The starting design is a nanobody (VHH) set against an HTH asnC-type domain-containing protein from Pseudomonadota. Its CDR3 runs alongside a target strand, while CDR1 and CDR2 rest on a helix.

Target sequence: MSISLDASDRKILNLIQQDATLTHQDIAEQTGVSATSVWRRIKNLEEVGVIRGQVALLEPKKIGMQVCALISLRLVRHGEDTRVEFEDFIASRPEVMECYAVVGNYDYMLVVMVPTVEDYEVFLSRHLLSHALVASSNSSFTLRRVKYTTAHSLNM

Starting binder sequence: EVQLVESGGGTVQPGGSLRLSCEVSGTFLGIMNMGWDRQAPGKQRELVATILRDGEIEYADSVKGRFAISRDKDKNTVYLEMNNLKPEDTAVYYCDVIVQISEDWTFERSWGQGTQVTVSS

Structure prediction before any mutation:
Amino acid sequence: MSISLDASDRKILNLIQQDATLTHQDIAEQTGVSATSVWRRIKNLEEVGVIRGQVALLEPKKIGMQVCALISLRLVRHGEDTRVEFEDFIASRPEVMECYAVVGNYDYMLVVMVPTVEDYEVFLSRHLLSHALVASSNSSFTLRRVKYTTAHSLNM
Amino acid sequence: EVQLVESGGGTVQPGGSLRLSCEVSGTFLGIMNMGWDRQAPGKQRELVATILRDGEIEYADSVKGRFAISRDKDKNTVYLEMNNLKPEDTAVYYCDVIVQISEDWTFERSWGQGTQVTVSS
């Protein structure tokens, strides 16, 4: 499925990806697109699913999430029933912020955030490593999140 | 490399008792979880009991009040005291351990060869 974005759409999206609180008039002034056209274009982009929604982004350390770990996992076996079972389990865990199915020596890569190292050990021992399908894991504790962005550059 | 030596299985009458043990040896930095799984014929393997590094214990609902897990940290050995055994407890019981392999938080699961427990009248 391919959605065509014209130059005006790209200008609008570049702005609202950085600050979704901009009014249509603010966007119009910065892009040279009329406020009426800005409104119509945003509505269309929402309807076709280019704009998935709007959410507040929280700073993890300020809400007490002091640990962010990257986990590489290997499962004991592979198969569609195994994949569905494991991915349903992952979906149930609020500690898991991201989960990627990967190619190579591991089957999945996870991003996990919890308040403390003790909470991380509990998550590992009680929930993740206790899952019958998990054969091994490797944890990398992050020191700092050097860059995190949801904004795509739409130049062209 | 991790080696697991299981013992204690056998055949008992309903209401009887057995004690399983599993000694963990080999090359590892520490043990994260120690426990027991079981698999009855035609059924999926299920967790029976586990004891965590900090001593926290979890049991399957079906065995609560009848089974008791314990460990000897000095011997790296986990025990399962099984009391008031029922025919539905009949299964192969596997020692199920998770060890820390390296200081970079690498963990690996190992299972024992399994020991048969049969409860029959």
């Amino acid at each position: 499925m391919s959605i065509s974005l014209d130059a005006s759409d790209r200008k609008i999206l570049n702005l609202i990806q950085q600050d979704a609180t901009l009014t249509h008039q603010d966007i119009a002034e910065q892009t040279g697109v009329s406020a009426t056209s800005v409104w119509r274009r945003i509505k269309n982009l929402e309807e076709v699913g280019v704009i998935r929604g709007q959410v507040a982004l929280l700073e993890p350390k300020k809400i007490g999430m002091q640990v962010c770990a990257l986990i590489s996992l290997r499962l004991v076996r592979h198969g569609e029933d195994t994949r569905v079972e494991f991915e349903d389990f992952i979906a149930s865990r609020p500690e898991v912020m991201e989960c990627y199915a990967v190619v190579g020596n591991y089957d999945y890569m996870l991003v996990v955030m919890v308040p403390t190292v003790e909470d991380y050990e509990v998550f590992l021992s009680r929930h993740l490593l206790s899952h019958a399908l998990v054969a091994s894991s490797n944890s990398s504790f992050t020191l700092r999140r050097v860059k995190y962005t949801t904004a795509h550059s739409l130049n062209m | 490399e991790v080696q697991l030596v299981e013992s204690g299985g056998g055949t008992v009458q309903p209401g009887g008792s057995l004690r399983l043990s599993c000694e963990v040896s080999g090359t590892f930095l520490g043990i994260m979880n120690m426990g027991w799984d079981r698999q009855a014929p035609g059924k999926q393997r299920e967790l029976v009991a586990t004891i965590l590094r900090d001593g926290e214990i979890e049991y399957a609902d079906s065995v609560k009040g009848r089974f008791a897990i314990s460990r000897d940290k000095d011997k790296n050995t986990v025990y399962l005291e099984m009391n008031n055994l029922k025919p539905e407890d009949t299964a192969v019981y596997y020692c199920d351990v998770i060890v820390q392999i390296s200081e970079d938080w690498t963990f690996e699961r190992s299972w024992g060869q399994g020991t048969q427990v049969t409860v029959s009248s």

Numbering is sequential along each chain, not by an antibody scheme. Binder residues W105, F107 and R109 pair backbone to backbone with target S139, S137 and A135, and R109 also reaches the loop after the helix. On the helix, binder R53 forms a salt bridge with target E121, as binder E56 and E58 do with target R126. All structures and binding changes here are computed predictions, not measurements. Mutations are always in the binder.

What happens when E56K and R109Y are made together? Predicted binding is greatly reduced. The mutant gives up the acid facing target R126 and the arginine that hydrogen-bonds to the backbone of target L129, S130, H131 and V134. It cannot be placed reliably on the target, so its new contacts are unknown, and the two effects cannot be separated.

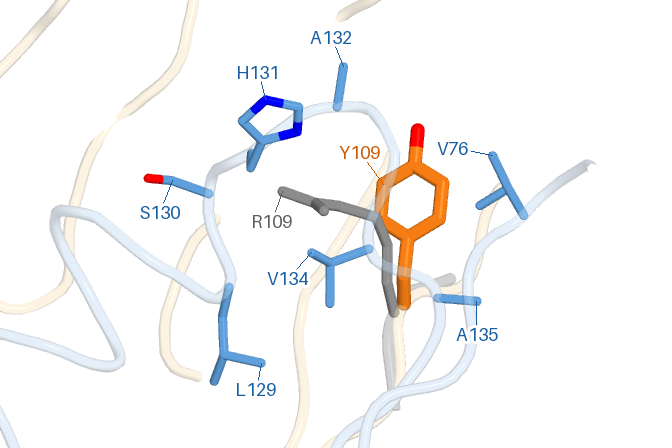
R109Y, with the old side chain gray and the new one orange, beside target V76, L129 to A132, V134 and A135 in blue. Throughout, dashed lines are the polar contacts of just the one model drawn; the text goes by what most predictions agree on, which may be fewer bonds.

How does E56T with R109Q fare? It scores far below the starting design, again without a dependable pose. Threonine cannot form the salt bridge to target R126, and glutamine, though polar, lacks arginine's reach and charge.

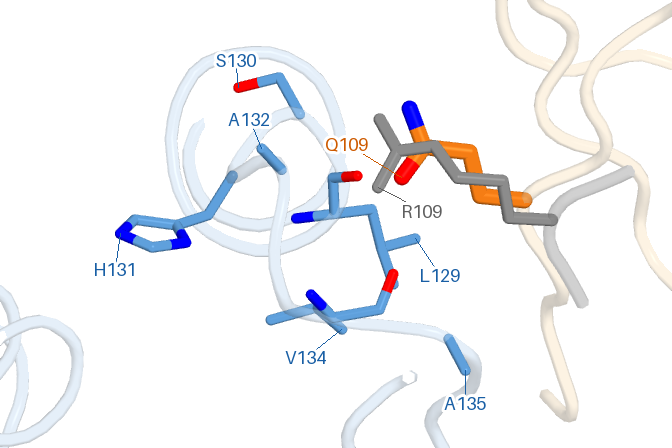
R109Q beside target L129 to A132, V134 and A135.

What does R109L do alone? It is predicted to be severely damaging, leaving the binder's placement uncertain. Leucine's side chain cannot donate hydrogen bonds, which suggests that arginine's bonds to the target loop are an important anchor.

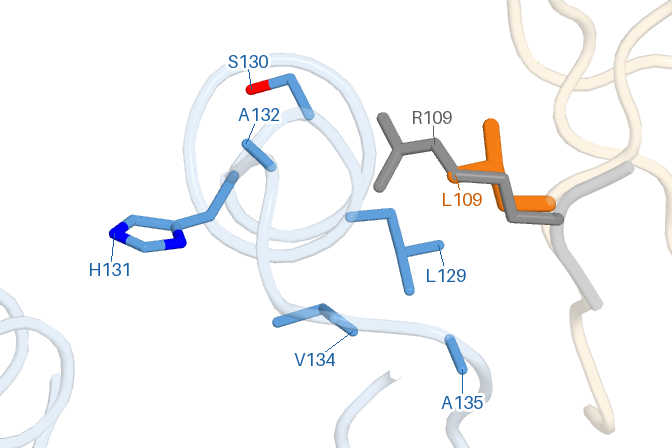
R109L beside target L129 to A132, V134 and A135.

And E56Y alone? The modelled interaction gets stronger, making this the best design so far. Tyrosine still lies against target R126, although the salt bridge goes and binder N33 stops packing against target S125. An aromatic face may suit arginine's flat, charged group better here than an acid does.

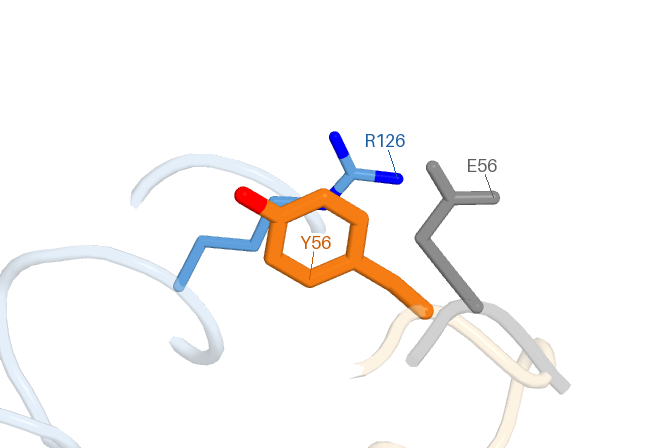
E56Y next to target R126.

With Y56 in place, what does L52T do? Predicted binding is improved, and the mutation is kept. Threonine touches target S125 and R126 just as leucine does, so the contacts alone do not explain the gain. A smaller, more polar side chain may fit this polar patch more comfortably.

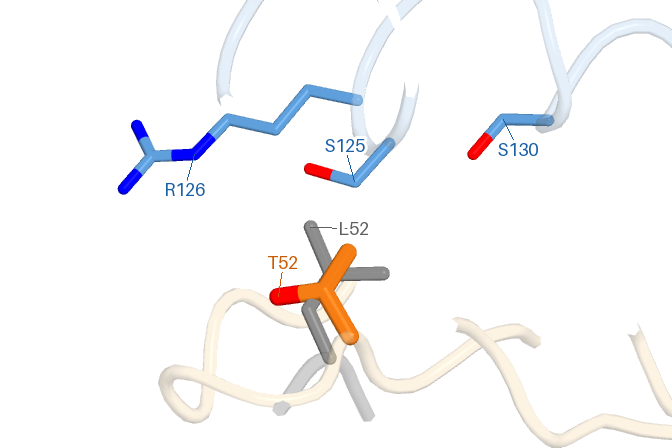
L52T near target S125, R126 and S130.

What follows from adding R53E and I98D? The mutant scores below the best design so far. Reversing the charge at binder position 53 removes the salt bridge with target E121, while D98 puts an acid against hydrophobic target L129, where isoleucine sat. Either could be costly. Binder R109 gains a hydrogen bond to the backbone of target A132, but binder N33 loses one to target S130.

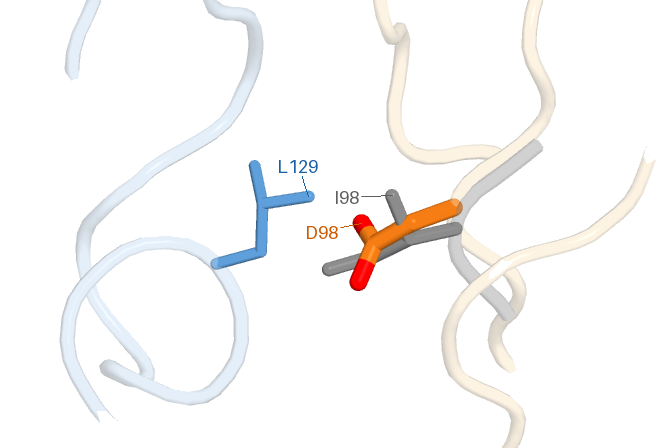
I98D next to target L129.

How does Y56D compare? Predicted binding is reduced, so tyrosine stays. Aspartate keeps contact with target R126 and even forms a salt bridge. Both acids now trail tyrosine, suggesting that a broad ring matters more at this position than charge pairing.

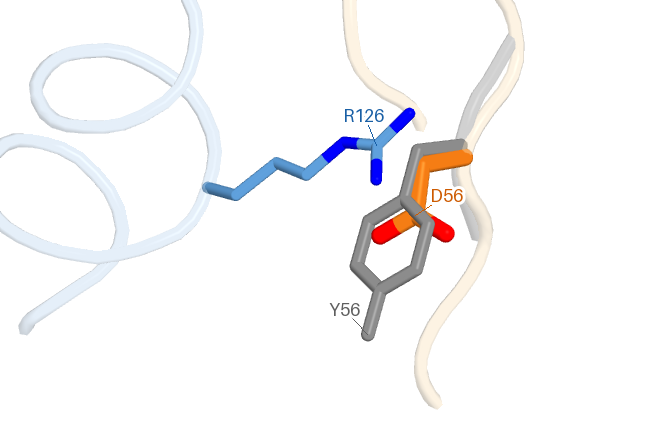
Y56D next to target R126.

What about M32P together with E58I? The pair is predicted to be advantageous and is carried forward. Proline gives up methionine's contacts with target E121 and S125. Binder E58 by now only grazes target R126, and isoleucine just brushes R126 and S130. Meanwhile, binder R53 gains packing against target S125, and binder D54 gains a hydrogen bond to it. CDR2 may be settling better on the helix, but neither mutation can be credited alone.

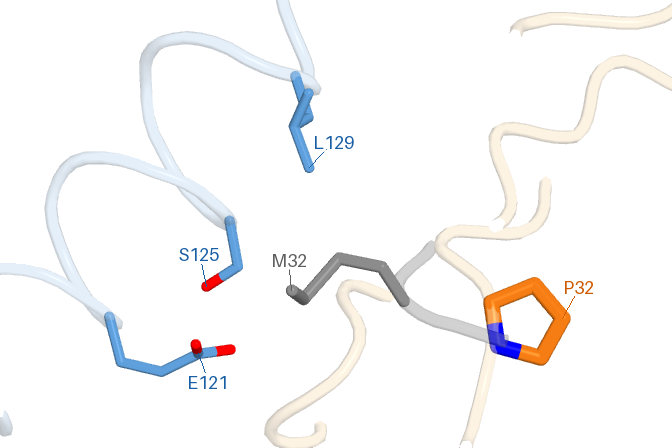
M32P near target E121, S125 and L129.

Does I98V make a difference? Predicted binding is essentially unchanged, and I98 stays. Valine rests on target L129 as isoleucine does, so a slightly smaller hydrophobic side chain seems sufficient.

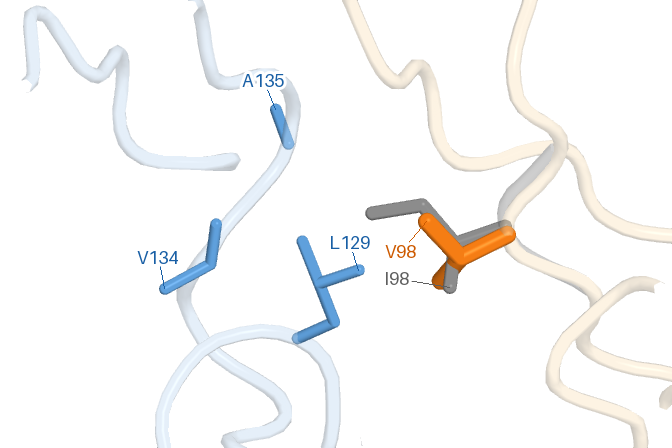
I98V near target L129, V134 and A135.

What is the effect of I57K? It is predicted to be tolerated, but is not adopted. Neither side chain makes lasting contact with the target. The hydrogen bond from binder D54 to target S125 disappears at no evident cost.

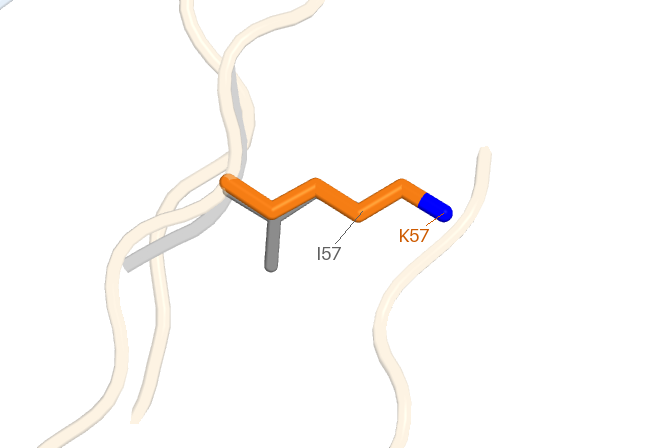
I57K, with no target residue close enough to draw.

How do L29Y and I98V behave together? The mutant scores about level with the best design so far, which stands. Binder position 29 has no consistent target partner as leucine or tyrosine, and valine preserves the contact with target L129.

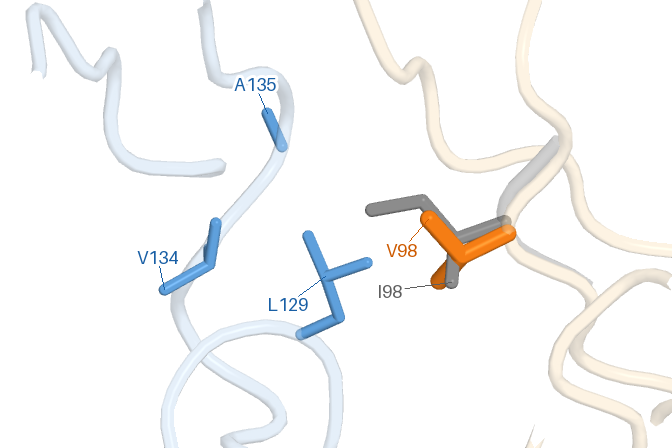
I98V from the double mutant, near target L129, V134 and A135.

And L29Y by itself? The modelled interaction holds about steady, and L29 is retained. The ring again finds no stable contact, and losing the bond between binder D54 and target S125 again seems to matter little.

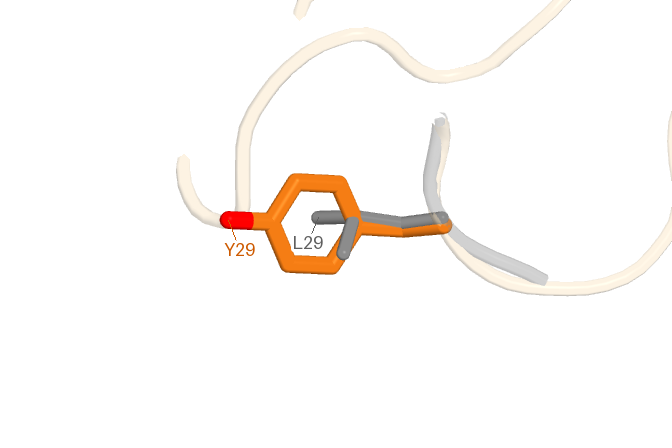
L29Y, with no target residue near enough to show.

What comes of F107T with E108F? The modelled interaction gets much weaker. T107 keeps the backbone pairing with target S137, adds hydrogen bonding to it and still touches target L129, but loses phenylalanine's contact with target L124. F108 lies on target S136 as glutamate does. Binder N33, D54 and D104 also lose hydrogen bonds to target S130, S125 and N138, respectively. Lost hydrophobic packing is a plausible cause, though neither mutation is tested alone.

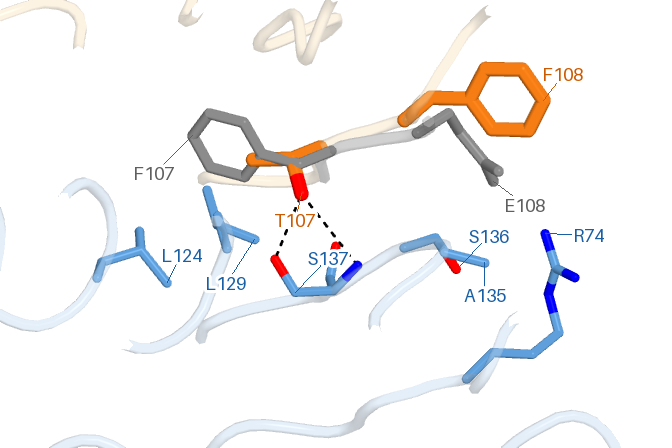
F107T and E108F among target R74, L124, L129 and A135 to S137.

How does Y56D fare now that P32 and I58 are present? It is again predicted to be damaging. Aspartate touches target R126, this time without a salt bridge, so the apparent preference for tyrosine holds in both backgrounds.

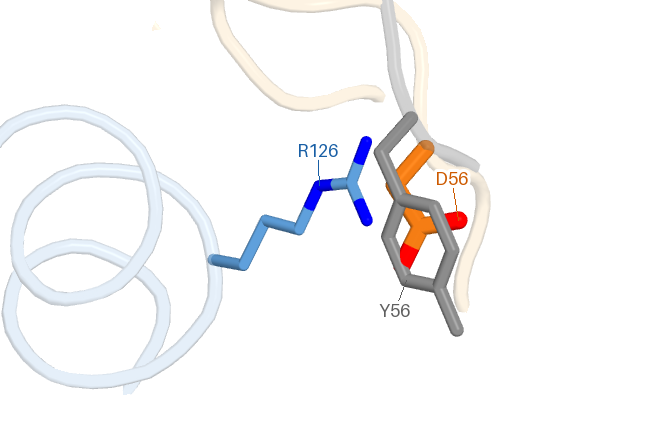
Y56D beside target R126.

What if W105S is combined with R109F? Predicted binding is sharply reduced, and no trustworthy pose emerges. Serine is probably too small to replace tryptophan across target Y120, L124, S139 and F141, and phenylalanine cannot reproduce arginine's hydrogen bonds to the target loop. Since replacing R109 alone can be so costly, the share due to W105S is unknown.

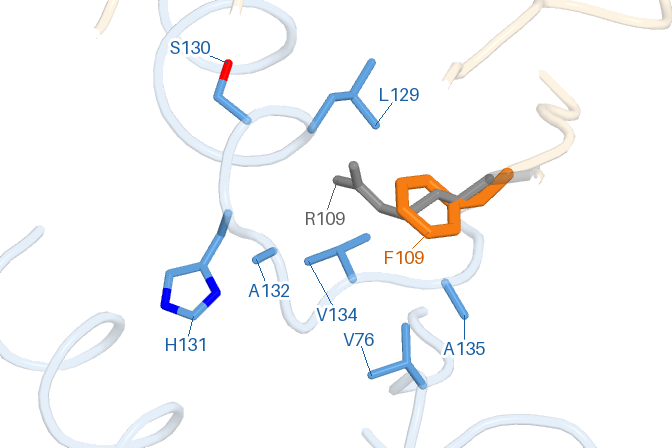
R109F laid onto the earlier design's pose, beside target V76, L129 to A132, V134 and A135.

What does the reversal T52L do? It scores below the best design so far. Leucine still meets target S125 and R126, but its neighbours lose contacts: binder N33 no longer hydrogen-bonds to target S125 or S130, and binder R53 no longer packs against S125. Threonine may help by leaving them room to approach.

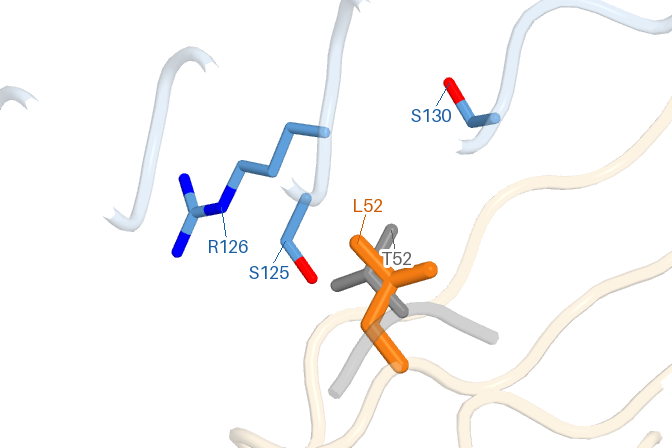
T52L near target S125, R126 and S130.

How does the design respond to R109S? The mutation is predicted to be highly damaging. Serine keeps the backbone pairing and packing with target A135 and adds a hydrogen bond there, but the bonds to the backbone of target L129, H131 and V134 vanish. Binder N33 and D54 also lose bonds to target S130 and S125. Strand pairing apparently cannot make up for arginine's reach into the loop.

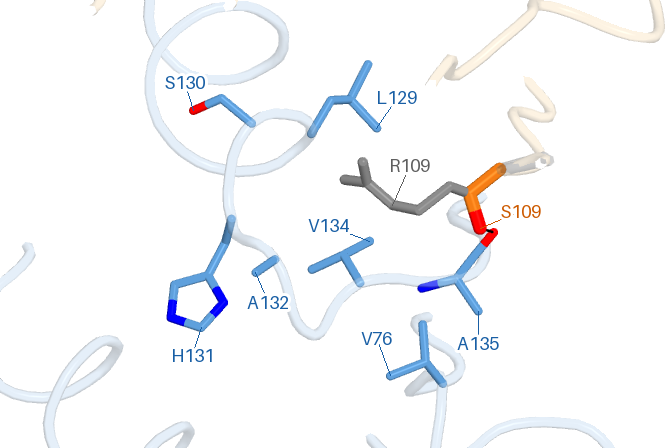
R109S beside target V76, L129 to A132, V134 and A135.

The best design overall carries M32P, L52T, E56Y and E58I. It scores far above the start, and its interface is predicted with confidence.

Final binder sequence: EVQLVESGGGTVQPGGSLRLSCEVSGTFLGIPNMGWDRQAPGKQRELVATITRDGYIIYADSVKGRFAISRDKDKNTVYLEMNNLKPEDTAVYYCDVIVQISEDWTFERSWGQGTQVTVSS

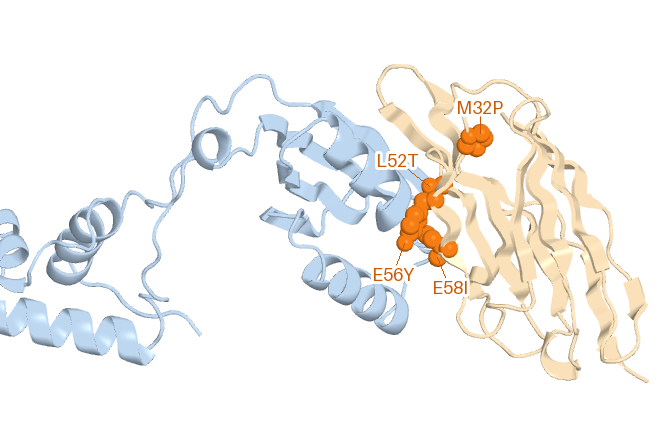
The whole final complex, with the target pale blue, the binder pale orange and the side chains that differ from the start as orange spheres.

Against this target, the predictions favor a CDR3 that pairs with the strand from A135 to S139 and carries arginine at binder position 109 to hydrogen-bond with the preceding loop. Large aromatics at binder 105 and 107 cover the hydrophobic surface around target L124, although the evidence for both comes from double mutants. At binder 98, isoleucine or valine suits target L129.

Along the helix, the predictions favor compact threonine at binder 52 and tyrosine at 56 against target R126, with P32 and I58 as a pair and R53 retained opposite target E121. The mutations tried at binder 29 and 57 make little difference. The changes to avoid, as modelled, are replacing R109, shrinking the CDR3 aromatics, restoring leucine at 52, and placing acids at 56 or at 53 and 98 together.